# Fitting a minibinder to a CBS domain-containing protein

The target, a CBS domain-containing protein: MAVAHILRQKGAAVITVRPADSVQSIVDTLARHRIGAVVVVDEAGAIAGIVSERDVVRAMAGDLAGVASRTAGDIMTTKVVTCTPADSEADLMQMMTESRIRHLPVVANGRLAGMVSIGDVVKLRIETMEAEADQMKSYIASAG

The starting 63-residue minibinder: SPPIFIGLVYDPKDGSDDEDKWDYYLLIFYKGELNLYKYDKKTFDEIKKALKKAGFDVEPERL

Folding the sequences together gives this model.
């Protein structure tokens, strides 16, 4: 429910890269789409990994001069935890907490359907708090 | 002991350069409960310092 809601708010676009794509192209993609991570998919369309801003920074710390010529495959995180459109807010937080991660690819019907992040959870919680506050204001105004 | 997630989040909103006007949030997930708390910048900075002193070096993330 929470995941499905987040995907509807973000839109249907699924932003991916290939293992051979350069770090420069990944940085450009992250900046252009204003996102903190991208999913790496192989030729078969299977999830091969994930590259986050943190992965890029870690790679730069190791070899700043050479990083732009490295690839997604060189720097990606390969232990990828995924979620589904049916997962709740609590399910997302449990997975992120246990695995110490901030991004979860969403898989639906065996296909990559998107990505959810800590920022998306915070936005959803803010929406919920604002909706509850608006309902209380409306109730108070009508009770007079 | 049950694992805890502690997050610090800030939102510049309309691109304001005045950090005192941003929204600041503390996110806590513990024992299956997710709680979000909103603070002003001064309190947010105090919370960050207190968390660091307690062994939680949490880097604030932009919303």
């Amino acid at each position: 429910m929470a995941v499905a809601h987040i995907l509807r708010q973000k839109g249907a676009a699924v932003i991916t890269v290939r293992p051979a794509d350069s770090v420069q192209s990944i940085v450009d993609t992250l900046a252009r789409h204003r996102i903190g991570a991208v999913v790496v998919v192989d030729e078969a369309g299977a999830i091969a990994g994930i590259v986050s801003e943190r992965d890029v920074v870690r790679a730069m710390a190791g070899d700043l001069a050479g990083v732009a010529s490295r690839t997604a495959g060189d720097i990606m995180t390969t232990k990828v935890v995924t979620c589904t459109p049916a997962d709740s807010e609590a399910d997302l937080m449990q997975m992120m907490t246990e695995s110490r991660i901030r991004h979860l690819p969403v898989v639906a019907n065996g296909r990559l359907a998107g990505m959810v992040s800590i920022g998306d959870v915070v936005k959803l919680r803010i929406e919920t708090m604002e909706a509850e506050a608006d309902q209380m204001k409306s109730y108070i105004a009508s009770a007079g | 002991s049950p694992p805890i997630f502690i997050g610090l989040v800030y939102d510049p909103k309309d691109g304001s350069d005045d950090e005192d006007k941003w929204d600041y949030y503390l996110l806590i997930f513990y024992k299956g409960e997710l709680n979000l708390y909103k603070y002003d910048k001064k309190t947010f900075d105090e919370i960050k310092k207190a968390l660091k002193k307690a062994g939680f070096d949490v880097e604030p993330e932009r919303l």

The binder laid three strands across two helical stretches of the target, one bearing Met93 and Thr97, the other Ile118, Val122 and Arg125, with Arg102 in a nearby loop. Residues numbered above 63 always belong to the target. All structures and outcomes here were computed, and none was confirmed by experiment. Each variant was made from the best design so far, the baseline, and compared with it.

## The strands facing Met93 and Thr97

Introduced into the binder, F5M/F29H improved predicted affinity. In the first strand, Phe5 had touched Met93, Thr97 and Ile118, whereas Met5 lay against Met96, Thr97 and Arg102. In the second, His29 kept Phe29's contact with Met93, gave up Gln94 and hydrogen-bonded to Thr97. A ring that can pair with a hydroxyl plausibly suited this spot, though either mutation could have driven the gain. Both entered the baseline.

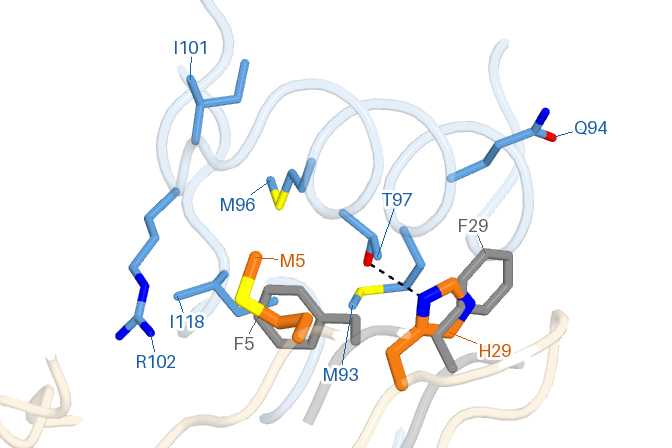
F5M/F29H near the target's Met93, Thr97 and Arg102, with old side chains in gray, new ones in orange and target residues in blue. Only one of the repeated predictions is pictured each time, with dashes for its possible hydrogen bonds; only those that persist from model to model count as bonds in the text.

The H29F/Y39F variant was predicted to be a much weaker binder than the baseline. No reliable pose emerged. Phenylalanine cannot make His29's hydrogen bond to Thr97, which may have mattered. The binder's Tyr39, in the third strand, had no consistent target contact, but its share of the loss could not be separated.

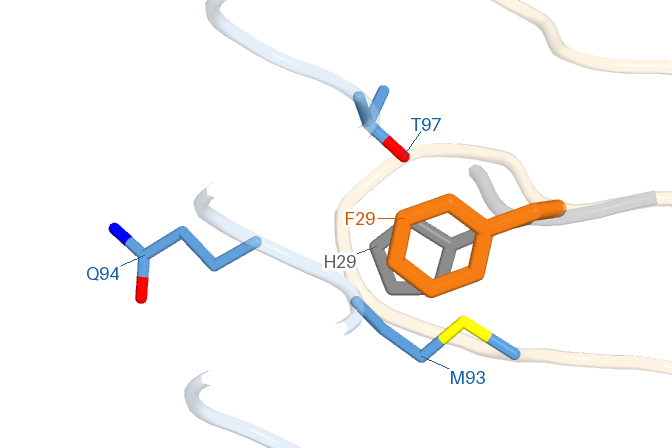
H29F beside the target's Met93, Gln94 and Thr97.

For L34F, the computed verdict was beneficial. In the third strand, Leu34 had rested on Met93 and Arg125, with a backbone hydrogen bond to the latter. Phe34 preserved all of this and also reached Glu89, Val121 and Val122. The larger ring appeared to bridge the two helices more fully, and it was carried forward.

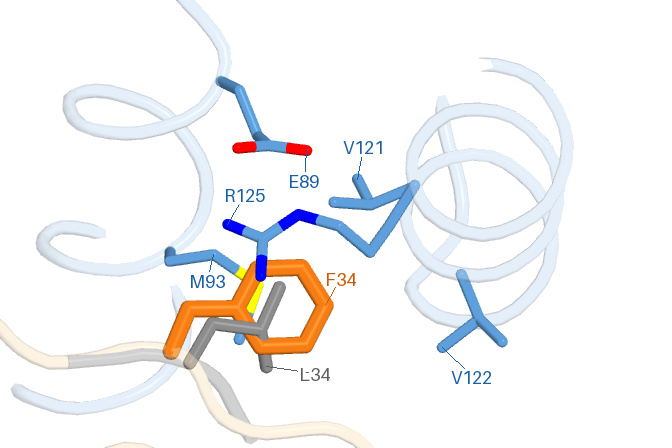
L34F among the target's Glu89, Met93, Val121 and Arg125.

## Around Gly119 and Val122

With L63Q, binding was expected to decrease. The binder's C-terminal Leu63 had covered Gly119 and Val122, while glutamine touched Lys123 instead. A polar amide was probably a poor substitute on this nonpolar surface, so leucine stayed.

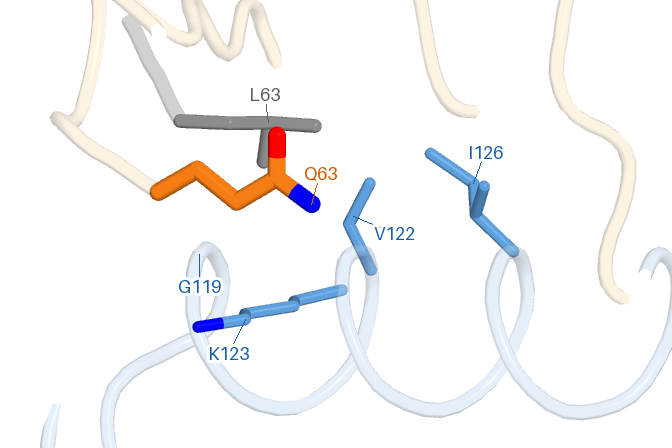
L63Q near the target's Gly119, Val122 and Lys123.

The V9F mutation greatly improved predicted affinity. From the first strand, Val9 had reached only Val122, but Phe9 spread over Ile118, Gly119 and Val122. Glycine has no side chain, so it likely left room on the helix for a broad ring to settle. The binder's Leu27 also picked up Met93, while Phe34 let go of Val122. Phe9 joined the baseline.

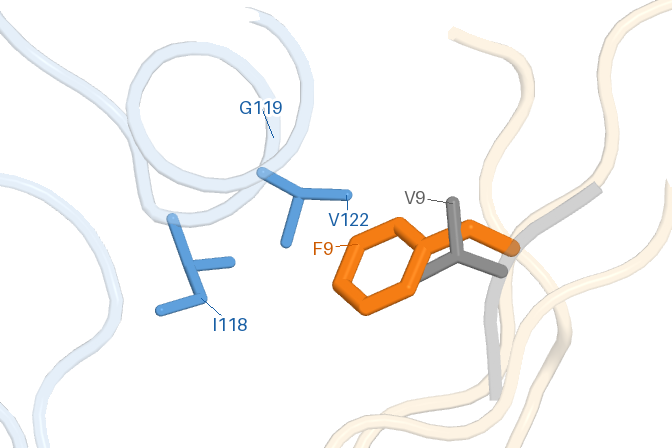
V9F against the target's Ile118, Gly119 and Val122.

## The first strand and a neighboring loop

The M5L/D57H variant was modelled as a far weaker binder. Met5's contacts with Met96, Thr97 and Arg102 disappeared, as did a backbone hydrogen bond between the binder's loop residue Asp57 and the target's Arg54. Neither replacement found a stable partner, and the pose shifted, costing the binder's Pro3 its hold on Thr97 and Glu98. Branched leucine may have fitted poorly, or Arg54 may have favored an acidic neighbor.

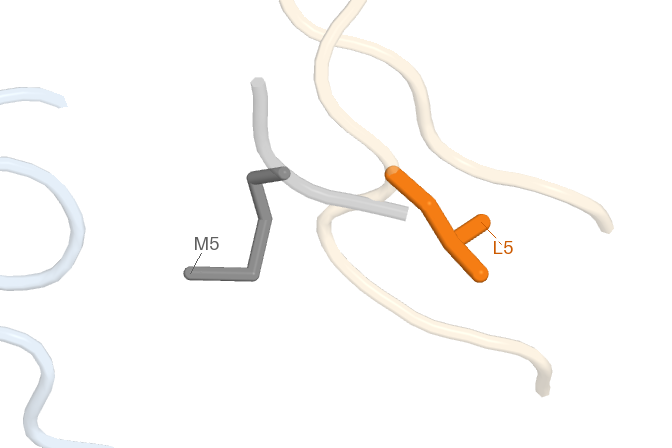
M5L, with the earlier binder laid onto the variant's pose.

The prediction for F9M was unfavorable. Methionine still touched Ile118 and Val122 but left Gly119 uncovered. It supplied nonpolar bulk, yet a flexible chain apparently could not match phenylalanine's flat face.

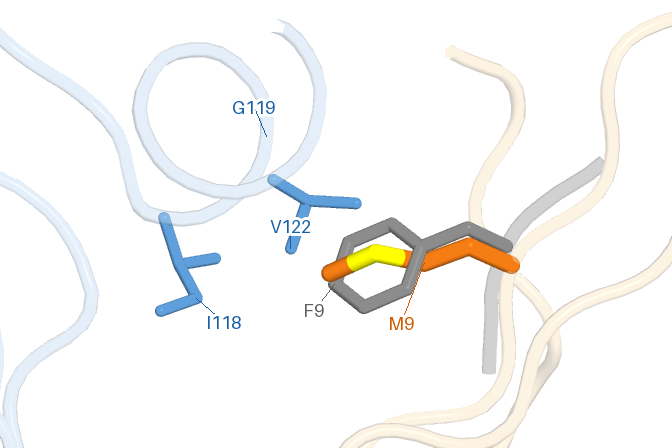
F9M beside the target's Ile118, Gly119 and Val122.

Binding was expected to fall sharply with I4V/F9N. The binder's loop position 4 only grazed Thr97, whether it held isoleucine or valine. Asn9 retained Val122 but lost Ile118 and Gly119. The small polar side chain at position 9 was the likelier cause, although this variant did not isolate it.

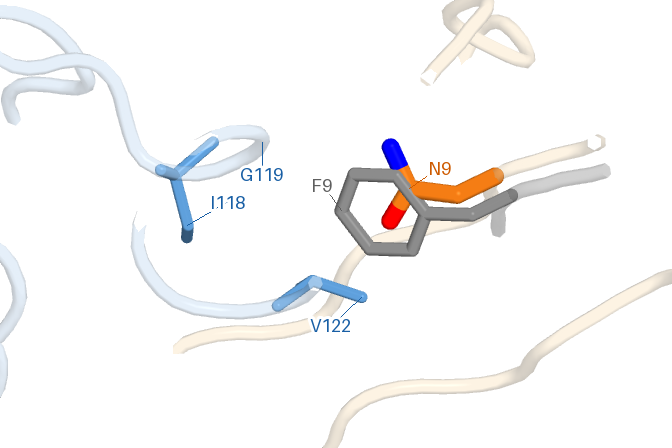
F9N with the target's Ile118, Gly119 and Val122.

## Between the two helices

Introducing F34Y compromised predicted affinity. Tyrosine touched Glu89, Met93, Val121 and Arg125 just as phenylalanine had, but the backbone hydrogen bond to Arg125 was gone. Making room for the hydroxyl may have nudged the strand out of position.

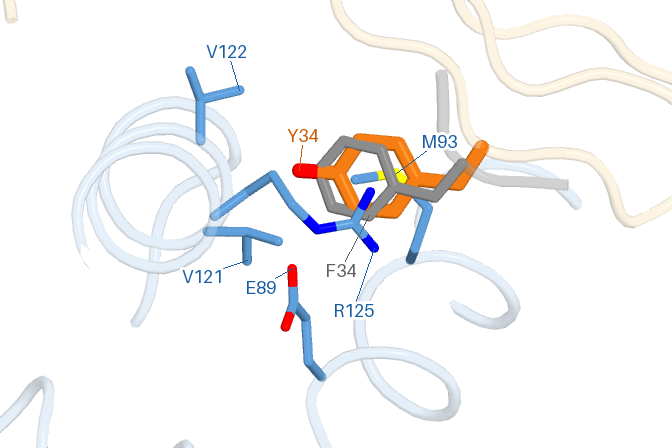
F34Y among the target's Glu89, Met93, Val121 and Arg125.

The L27R variant was predicted to bind far more weakly than the baseline. Leu27, in the second strand, had nestled against Met93 and Ile118, whereas the arginine variant could not be placed on the target with confidence. Burying a long, charged side chain between those hydrophobic residues would probably be costly.

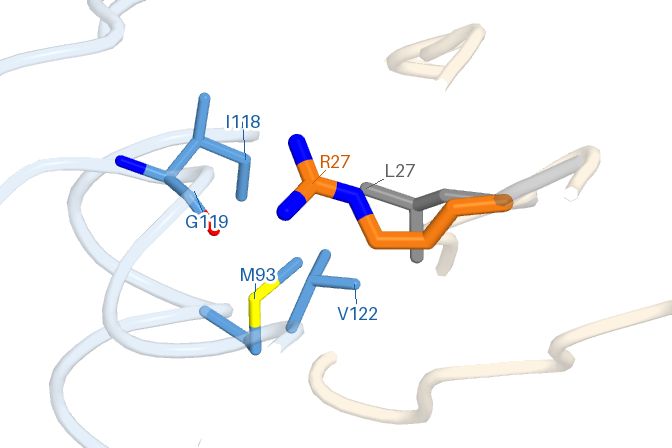
L27R laid onto the earlier design's pose, near the target's Met93, Ile118 and Val122.

For F9Y/H29F, the computed effect was strongly detrimental. Tyr9 held Val122 but lost Ile118 and Gly119. Phe29 still touched Met93 and Thr97 and added Gln94, but lacked histidine's hydrogen bond. A backbone hydrogen bond from the binder's Ile6 to Arg102 also vanished. Both the added hydroxyl and the lost histidine were plausible causes, and neither was tested alone on this baseline.

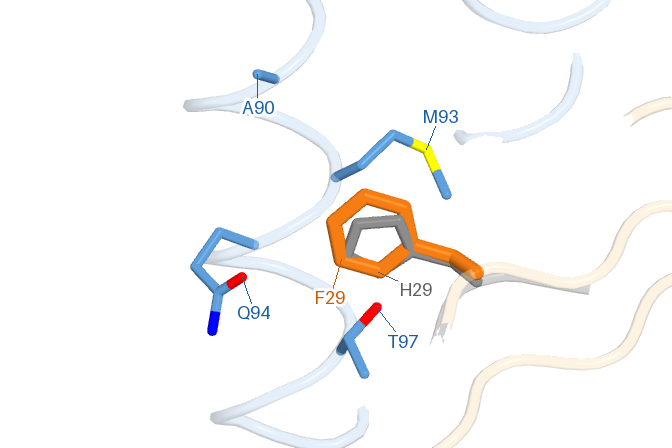
H29F near the target's Met93, Gln94 and Thr97.

## The surface around Ile118

With F9D, binding was expected to drop steeply. Aspartate formed a salt bridge with Arg102 but abandoned Ile118, Gly119 and Val122. The binder's Arg62 also came close to the target's Arg34, a like charge. The new ion pair seemed a poor trade for the ring's hydrophobic packing.

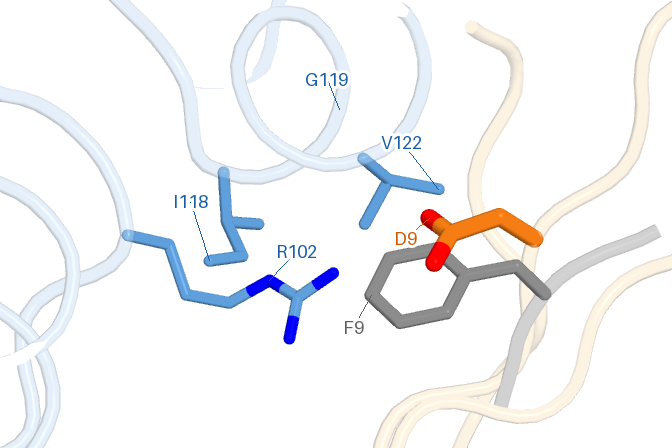
F9D with the target's Arg102, Ile118, Gly119 and Val122.

The L27F mutation severely compromised predicted affinity. Phenylalanine kept leucine's contacts with Met93 and Ile118 and added Val122, so the contacts alone did not explain the loss. The rigid ring may have been too bulky for this position.

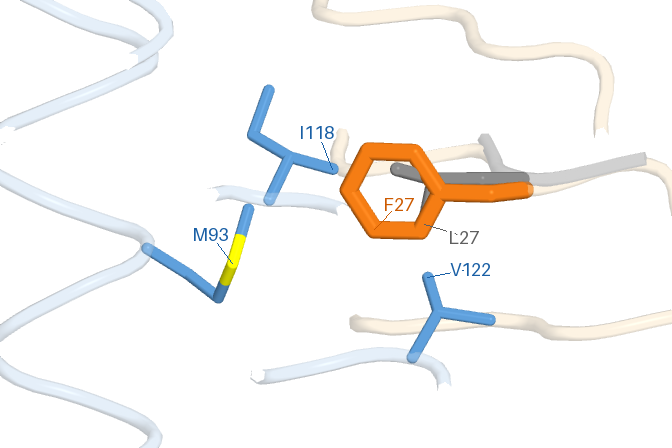
L27F beside the target's Met93, Ile118 and Val122.

The L27T variant was modelled as a weaker binder. Threonine touched Val122 in place of Met93 and Ile118. The binder also lost Ile6's hydrogen bond to Arg102 and Leu36's contact with Val122. A shorter, more polar side chain probably could not fill leucine's space.

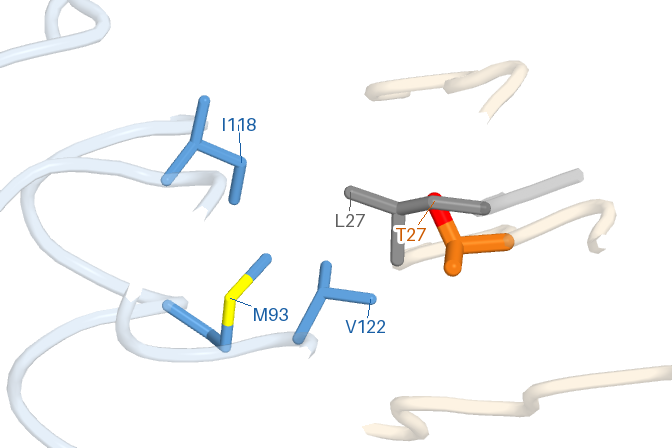
L27T near the target's Met93, Ile118 and Val122.

The computed verdict on F9Q was markedly detrimental. Glutamine kept only Val122 of the ring's partners, and the binder's Arg62 again approached the target's Arg34. Glutamine is about as long as methionine, whose predicted loss was milder, which suggested that polarity added to the cost of removing the ring.

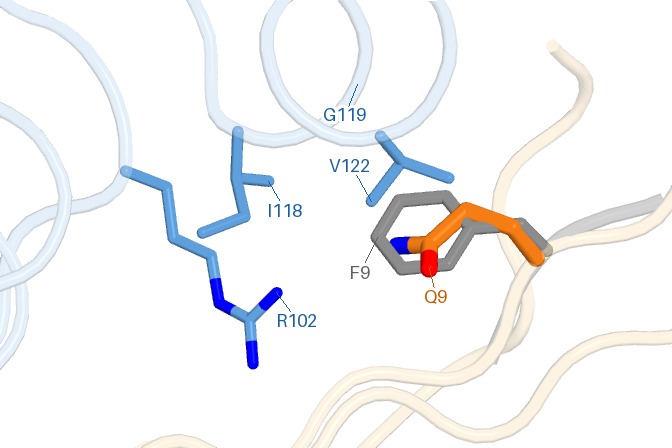
F9Q with the target's Arg102, Ile118, Gly119 and Val122.

With L27P, binding was expected to weaken. Like threonine, proline touched Val122 but missed Met93 and Ile118, and the binder's Pro3 lost Glu98. Short reach was a likely reason, and proline also lacks the backbone NH that strands use for pairing. Leu27 remained.

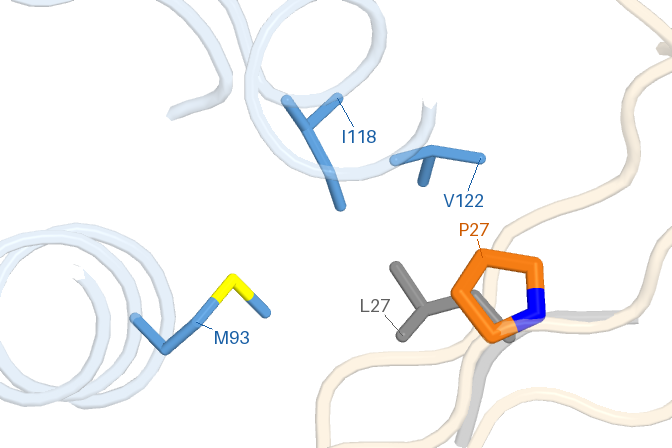
L27P beside the target's Met93, Ile118 and Val122.

## The whole interface

The best design combined F5M/V9F/F29H/L34F. It was predicted to bind far better than the starting binder, with a confidently modelled interface.

Its sequence: SPPIMIGLFYDPKDGSDDEDKWDYYLLIHYKGEFNLYKYDKKTFDEIKKALKKAGFDVEPERL

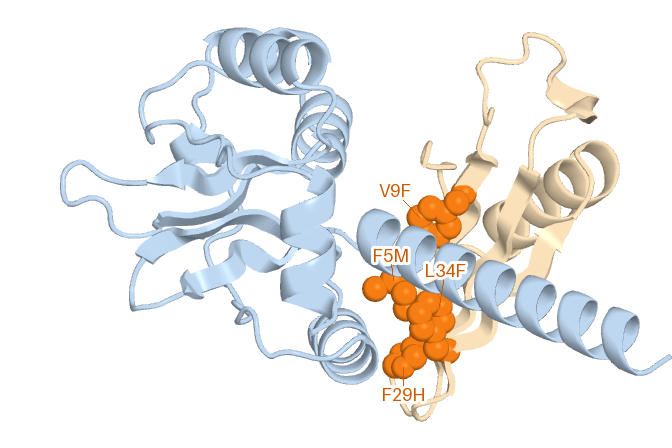
The whole complex, with the target in pale blue, the binder in pale orange and side chains that differ from the start as orange spheres.

The predictions favored a hydrophobic binder face with closely fitted side chains. Position 9 did best with phenylalanine over the target's Ile118, Gly119 and Val122, and position 34 with phenylalanine between Met93 and Arg125, its backbone hydrogen bond intact. Position 27 called for medium-sized leucine against Met93 and Ile118, and position 63 preferred leucine to glutamine near Val122. The binder's Tyr25 and Leu36 covered Ile126 but were never varied.

Around Thr97, the models favored a flexible Met5 together with a hydrogen-bonding His29, though neither was changed on its own. They argued against polar or charged side chains at positions 9 and 27, a hydroxyl on the ring at 34, and either a bulky ring or a short side chain at 27.